# Fitting a nanobody to a Burkholderiales helix-turn-helix protein

How can a binder cover greasy side chains without stranding the charges and backbone groups between them? This site on a Burkholderiales helix-turn-helix protein mixes all three, and any polar group that loses its water needs a new partner.

Target sequence: MSKSKRHGASSRDAGGFVPIPWMVLDSAAYLQLSHPAKSLLLEIARQFHGDDNGRMILTLAHLKPRGWTSYDTIQRAKQELLDAGLIFETVKGHRPHKASWYALTWLSLDKLDGFDQGASVGFVRSAYLKTQALLRQTV

Starting nanobody sequence: QLQLVESGGGLVQAGGSMRLSCAASGFNNGYAVGWHRQAPGKQRELVAKIFLDDTEYDDSVKGRFTISRDNTKNTVYLQMNSLKVEDTAVYYCAAANILSMRNDAYWGQGTQVTVSS

Co-folded model of the target and the binder:
Amino acid sequence: MSKSKRHGASSRDAGGFVPIPWMVLDSAAYLQLSHPAKSLLLEIARQFHGDDNGRMILTLAHLKPRGWTSYDTIQRAKQELLDAGLIFETVKGHRPHKASWYALTWLSLDKLDGFDQGASVGFVRSAYLKTQALLRQTV
Amino acid sequence: QLQLVESGGGLVQAGGSMRLSCAASGFNNGYAVGWHRQAPGKQRELVAKIFLDDTEYDDSVKGRFTISRDNTKNTVYLQMNSLKVEDTAVYYCAAANILSMRNDAYWGQGTQVTVSS
């Protein structure tokens, strides 16, 4: 796409975009995901506003307006993303009033205040690449 | 559970050096290990972290502190050089199993580092 068209017409529909690196989309971690898990990853990535990685929410209440209706489907998809190393839990929530928070692992954590104290040591940038290498070593 | 044993703290003059150690019998390559510090009245903050061959440092300690790992001794070290009074804090070792992808860290009891002017 040409960058020279900014002042007359846009070559894109209005609004922002969801920047997912090809490294993620081509990874074994992504390719092994179920369709619901791939869809959930897209919903998480849509929540990122440029400076809030680590504050994404995956509750049924937040996802229902987006067309998600099953708590169990959300929990299974979320567990796939965690197991694949594509998201990390930065805050452990407690029902009924505290949602868990999540980060995308292809981005750095933003604004560490408010995360559980262990998040900074447990969060590994690009974990989805590194967990596959680790599993090969430990098997 | 994983028990972290910190050692090496104490009193040191500004400009001096000190090495902290964090040992656990259950360490393996799946653990990220970090040193955090907490000065009086401040929040605990990550100082340095190591996972496999990757290291990270807080900007305030880059070039002065080095984190390293000896897998034969199941020990992670923090070498602190050119110490400043503002490095005074309780230093905590923390470890997290990366495969959990959850905020479940093990913490040591802490070791005091005091830098005198």

All structures and outcomes here are computed rather than measured, so real binding may differ. Numbering is sequential along each chain, with no antibody scheme, and residues belong to the binder unless marked as the target's.

The starting design is our first lead. It surrounds target Val121 with Ala32, His36, Lys49, Ala94 and Ala96. Its CDR2 loop meets target Lys130, while CDR3 runs alongside the strand bearing target Glu89.

## G34I+L99Y+R102S

What happens to binding in the G34I+L99Y+R102S mutant? It is predicted to fall sharply.

In the current lead, Gly34 in CDR1 grazes target Val121. In CDR3, Leu99 rests on target Thr131, Leu134 and Leu135, while Arg102 forms a salt bridge with target Glu89 and a hydrogen bond with target Gln79. The mutant has no reliable pose, so crowding and loss of the charge pair remain only possibilities.

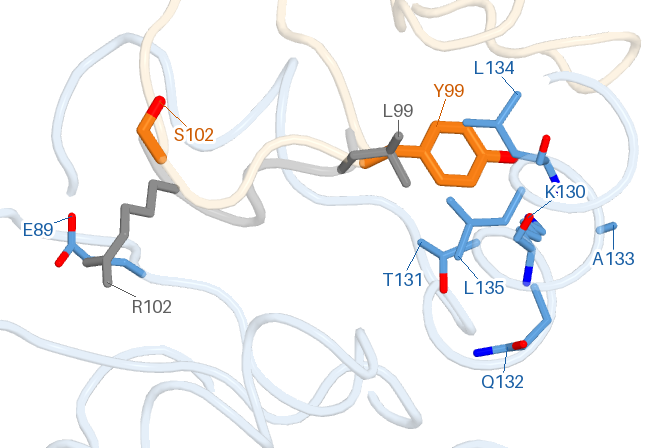
L99Y and R102S overlaid on the lead's pose near target Glu89 and Leu134, with old side chains gray, new ones orange and target residues blue. Here and below, any dashes link polar atoms that lie close in one sampled model; the text counts only contacts that most of the models share.

## K49L+N103Y

How does K49L+N103Y affect affinity? Predicted affinity drops steeply.

Lys49 in CDR2 hydrogen-bonds to the backbone of target Ser120 and Phe123, which leucine's side chain cannot do. Asn103 in CDR3 bonds to target Glu89, Thr90 and Asp116, where tyrosine may be too large. Either could explain why the mutant cannot be placed with confidence.

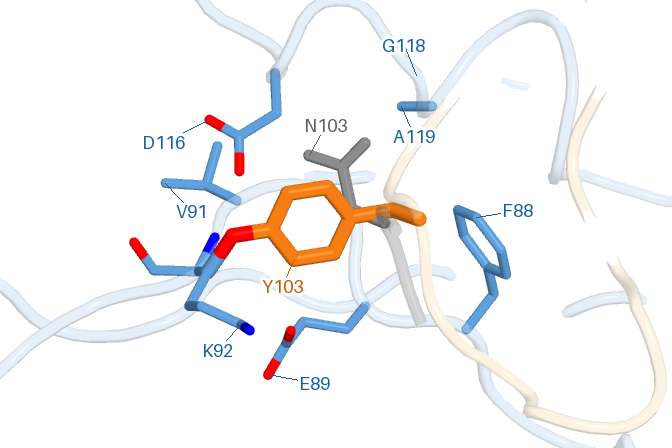
N103Y near target Phe88, Glu89 and Asp116.

## V33L+A96T

Does V33L+A96T leave binding unchanged? No, modelled binding is much weaker.

In CDR1, Leu33 loses valine's faint contact with target Val121. In CDR3, Thr96 keeps alanine's contact with that residue and adds target Gly122, while Arg102 now sits near the like charge of target Lys92. A hydroxyl may suit this greasy spot poorly, or leucine may shift the loops.

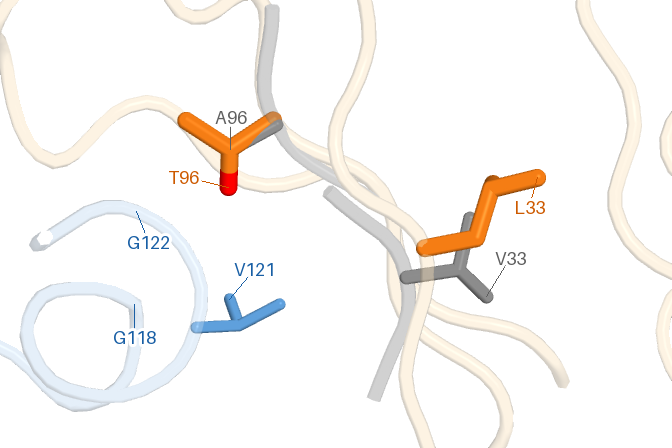
A96T and V33L beside target Gly118, Val121 and Gly122.

## K49Y+F51Y

Gain, loss or no change from K49Y+F51Y? A large loss is predicted.

Tyrosine replaces the flexible Lys49 and its backbone-binding amine with a rigid ring. Phe51 in CDR2, which lies against target Val124 and Lys130, acquires a hydroxyl. No dependable pose emerges to separate their effects.

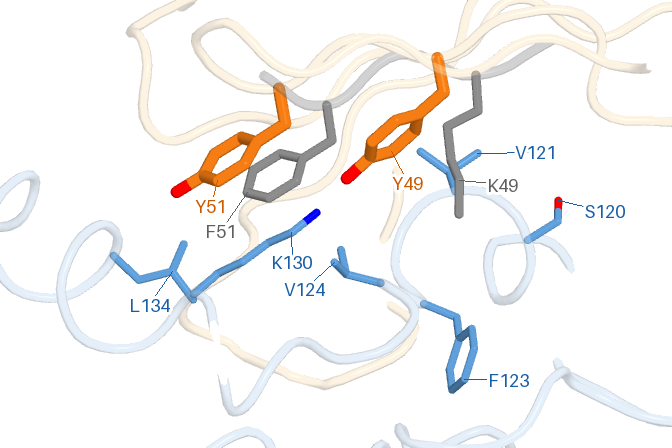
K49Y and F51Y near target Ser120, Phe123, Val124 and Lys130.

## K49L+N103L+A105N

Is the interaction likely to be reinforced by K49L+N103L+A105N? No, it is expected to be badly undermined.

The leucines remove the hydrogen-bonding side chains of Lys49 and Asn103, and asparagine enlarges CDR3's Ala105, which skims target Gly118 and Val121. Lost polar anchoring is a plausible cause, but the mutant's placement is uncertain.

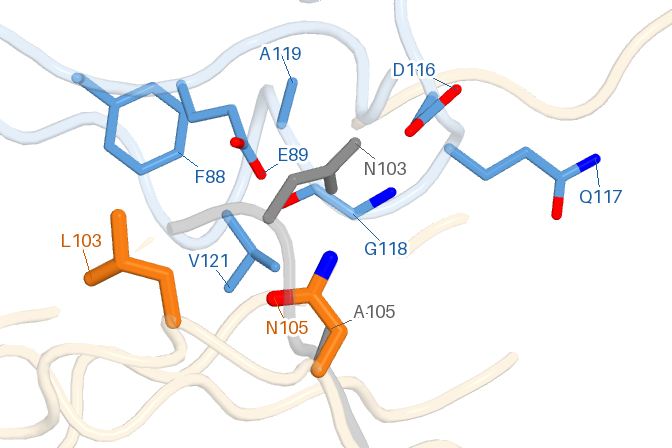
N103L and A105N overlaid on the lead's pose near target Glu89, Asp116 and Gly118.

## A32R+D54S+N103R

If the current lead acquires A32R+D54S+N103R, which way does binding move? Far downward, the prediction says.

Long, charged arginines replace CDR1's Ala32, which sits against target Val121, and the compact Asn103. Serine also removes the charge that CDR2's Asp54 pairs with target Lys130. Without a trustworthy pose, no single substitution takes the blame.

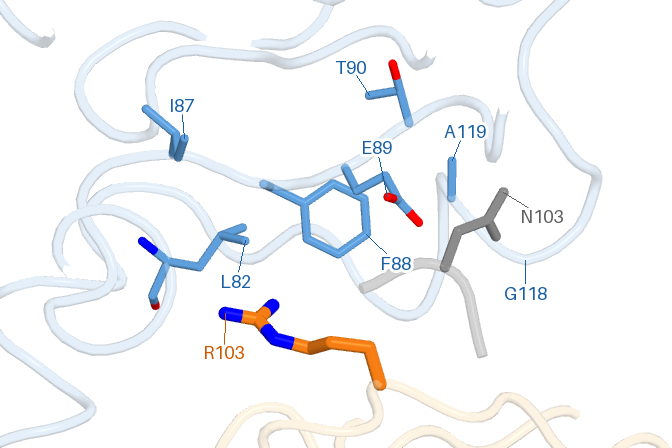
N103R overlaid on the lead's pose near target Phe88, Glu89 and Thr90.

## N29L+D54E

What becomes of binding with N29L+D54E? It is predicted to stay put, so neither substitution is kept.

Position 29 in CDR1 only brushes target Leu134 and Gln137 with either side chain. Glu54 preserves the salt bridge to target Lys130, suggesting that either acid can serve.

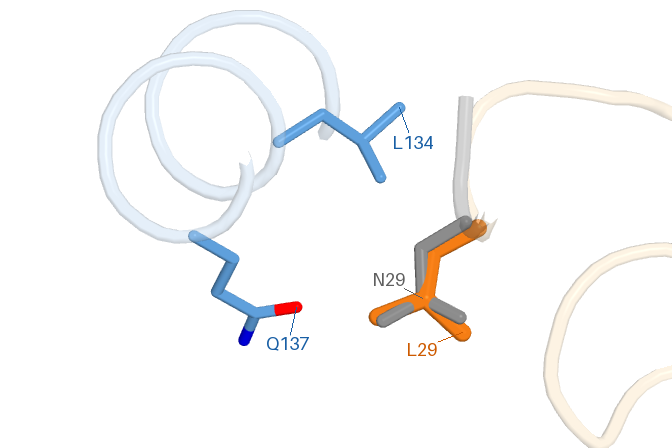
N29L beside target Leu134 and Gln137.

## F51D

What does F51D do to affinity? The computed effect is negligible, and Phe51 stays.

Aspartate still touches target Val124 and swaps packing against target Lys130 for a salt bridge. Leu52 gains contact with target Lys130 and Leu134, while Asn103 loses its backbone bond to target Glu89. These gains and losses may cancel.

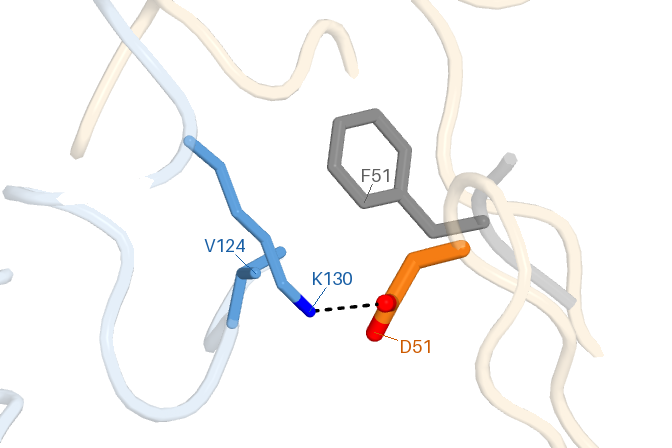
F51D with target Val124 and Lys130.

## G34M+D54Y

Is binding the same after G34M+D54Y? No, it is predicted to weaken greatly.

Methionine adds bulk near target Val121 where glycine has none, and tyrosine cannot form the salt bridge to target Lys130. As with the mutant containing G34I, no convincing pose appears. Space at position 34 may be tight, though neither mutant tests it alone.

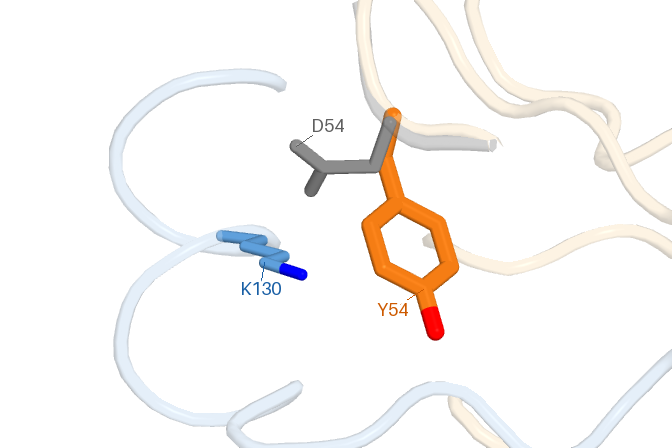
D54Y overlaid on the lead's pose beside target Lys130.

## N29Y+F51Q+D54S

Does N29Y+F51Q+D54S bring a gain, a loss or neither? A predicted loss.

Tyr29 remains peripheral. Gln51 keeps contact with target Val124, but neither it nor Ser54 holds target Lys130, and framework His36 loses its hydrogen bond to target Ser120. Since the tolerated F51D keeps that lysine engaged, abandoning it is a plausible cost.

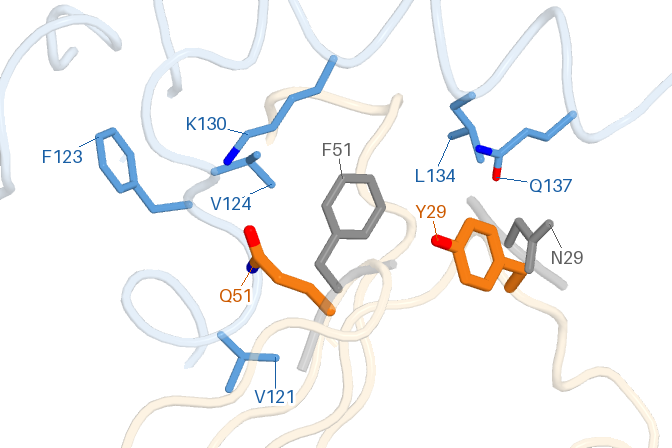
F51Q and N29Y near target Val124, Lys130, Leu134 and Gln137.

## G30W+K49L

Is G30W+K49L likely to strengthen the interaction? No, severe weakening is expected.

Tryptophan replaces CDR1's Gly30, at the fringe of target Leu134, and Lys49's bonds to the target backbone are again forfeited. Every mutant lacking this lysine has no credible pose, which suggests an anchoring role, although each carries other substitutions.

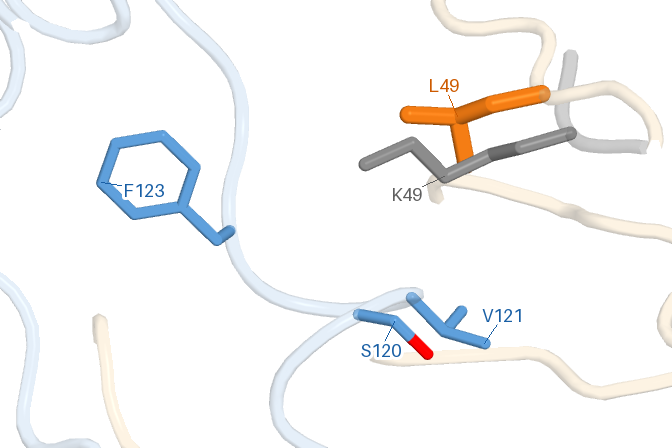
K49L beside target Ser120, Val121 and Phe123.

## A96V+M101Q

Suppose the current lead takes on A96V+M101Q: where does binding go? Upward, by prediction, and this mutant becomes the current lead.

In CDR3, Gln101 retains methionine's packing against target Leu82, Gly85 and Phe88 and its backbone bond with target Glu89. It gives up target Ala127 but hydrogen-bonds to the backbone of target Ile87. Val96 touches target Gly122 in place of Val121. Elsewhere, Asn103 rearranges its hydrogen bonds and His36 loses its bond to target Ser120. Satisfying a strand's backbone may help, but valine could share the credit.

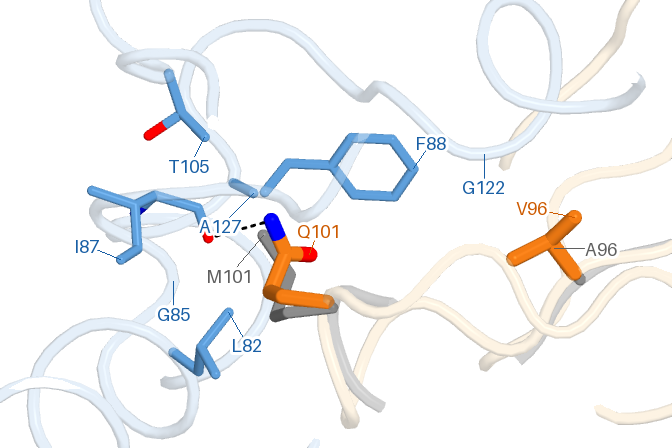
M101Q and A96V near target Leu82, Ile87, Phe88 and Gly122.

## S100M

What happens to binding with S100M? It is expected to go down, so serine stays.

Ser100 in CDR3 just reaches target Leu82, whereas methionine finds no lasting partner. Ile98 shifts from target Thr131 and Leu134 toward target Gly122, and Gln101 loses target Gly85. The larger side chain seems to disturb its neighbours.

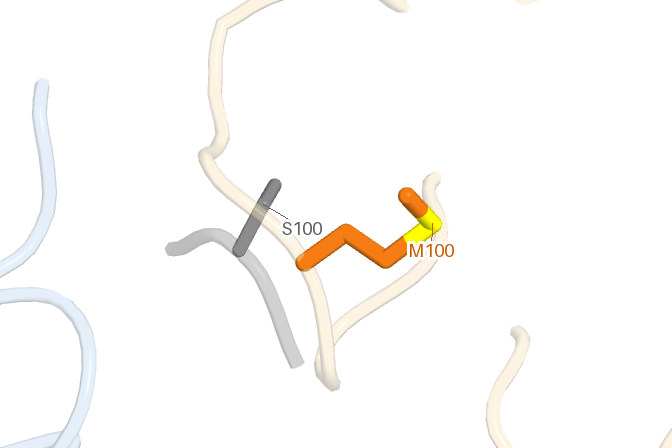
S100M, with no target residue close enough to draw.

## N103P

How does affinity respond to N103P? Predicted affinity increases, and proline joins the current lead.

Before the substitution, Asn103 bonds to the backbone of target Asp116 and Gln117. Proline gives up those bonds and nestles against target Phe88, Glu89, Asp116 and Ala119, while Val96 gains target Gly118. Its compact ring may steady the loop and fit where tyrosine, leucine and arginine might not. Asparagine's hydrogen bonds therefore look dispensable.

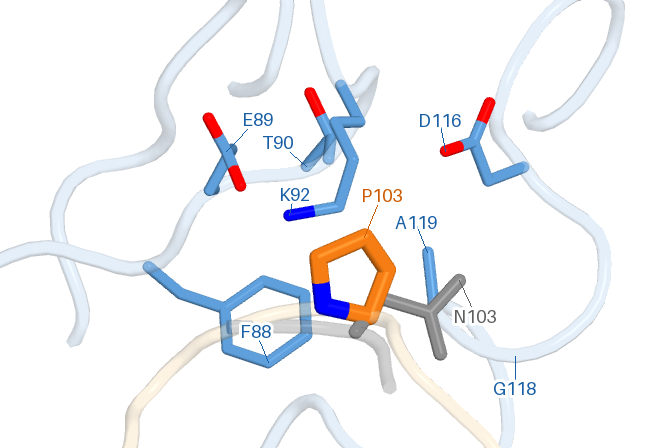
N103P among target Phe88, Glu89, Asp116 and Ala119.

## L52A+L99T+R102N

Does L52A+L99T+R102N leave binding as it is? No, computed binding falls a long way.

Position 52 in CDR2 makes no stable contact either way. Thr99 only skims the target helix that leucine covers, and Asn102 loses arginine's links to target Gln79 and Glu89. Phe51, Val96 and Gln101 also shed contacts. These losses apparently outweigh any relief from removing a positive charge near target Lys92.

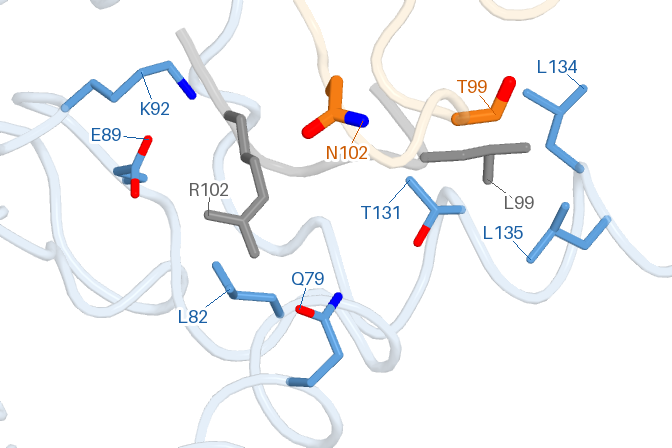
L99T and R102N near target Gln79, Glu89, Leu134 and Leu135.

## Q101Y

Is Q101Y a gain, a loss or no change? A heavy loss is predicted.

Tyrosine lies against target Gln79 and Leu82, without glutamine's bonds to target Ile87 and Glu89 or its packing against target Gly85 and Phe88. Methionine and glutamine both fit here, so the site probably needs a slender, flexible side chain.

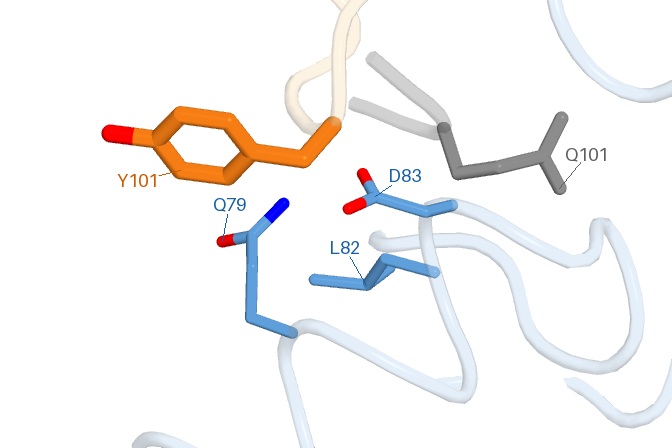
Q101Y near target Gln79, Leu82 and Asp83, with the old binder laid onto the new pose.

## D54E+I98V+S100T

Is the interaction likely to be reinforced by D54E+I98V+S100T? Yes, it is predicted to strengthen, and all three substitutions are kept.

Glu54 adds packing to its salt bridge with target Lys130. In CDR3, Val98 keeps target Val124 but releases target Gly122, and Thr100 remains marginal to target Leu82. Lys49 gains a bond to the backbone of target Val121, which Val96 now touches, while framework Arg44 loses packing against target Gln117. The loops may settle more snugly, but no substitution is isolated, and D54E brings no gain when paired with N29L.

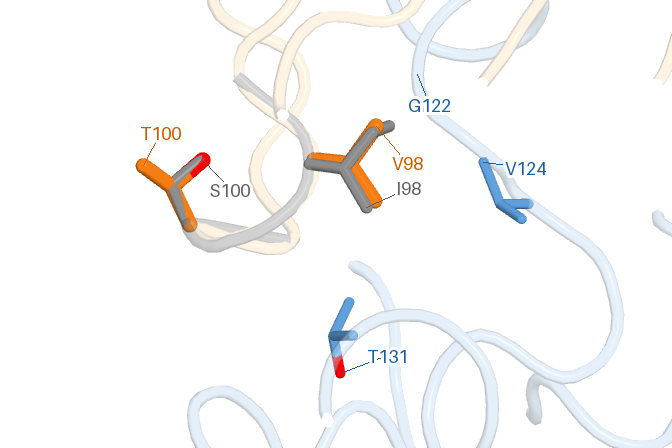
I98V and S100T near target Gly122, Val124 and Thr131.

## What this target wants

The best design carries D54E+A96V+I98V+S100T+M101Q+N103P. It has a confidently modelled interface and is predicted to bind far better than the start.

Final sequence: QLQLVESGGGLVQAGGSMRLSCAASGFNNGYAVGWHRQAPGKQRELVAKIFLDETEYDDSVKGRFTISRDNTKNTVYLQMNSLKVEDTAVYYCAAVNVLTQRPDAYWGQGTQVTVSS

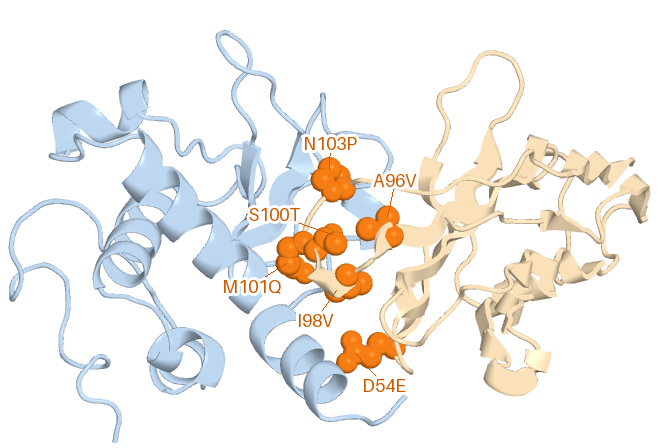
The final complex, with the target pale blue, the binder pale orange and substituted side chains as orange spheres.

The predictions favor compact nonpolar side chains, such as Ala32 and Val96, around target Val121, with Lys49 bonding to the nearby target backbone. They favor an acid at position 54 for target Lys130, and hydrophobic residues at 98 and 99 for target Val124 and Leu134. Along the target strand, they prefer a slender Gln101 that bonds to backbone, a compact Pro103, and a positive Arg102 facing target Glu89.

They disfavor tyrosine at 101 and methionine at 100, each tested alone. Less directly, combined substitutions caution against replacing Lys49, adding bulk at 32 or 34, leaving target Lys130 unpartnered, or giving up Leu99 and Arg102 together.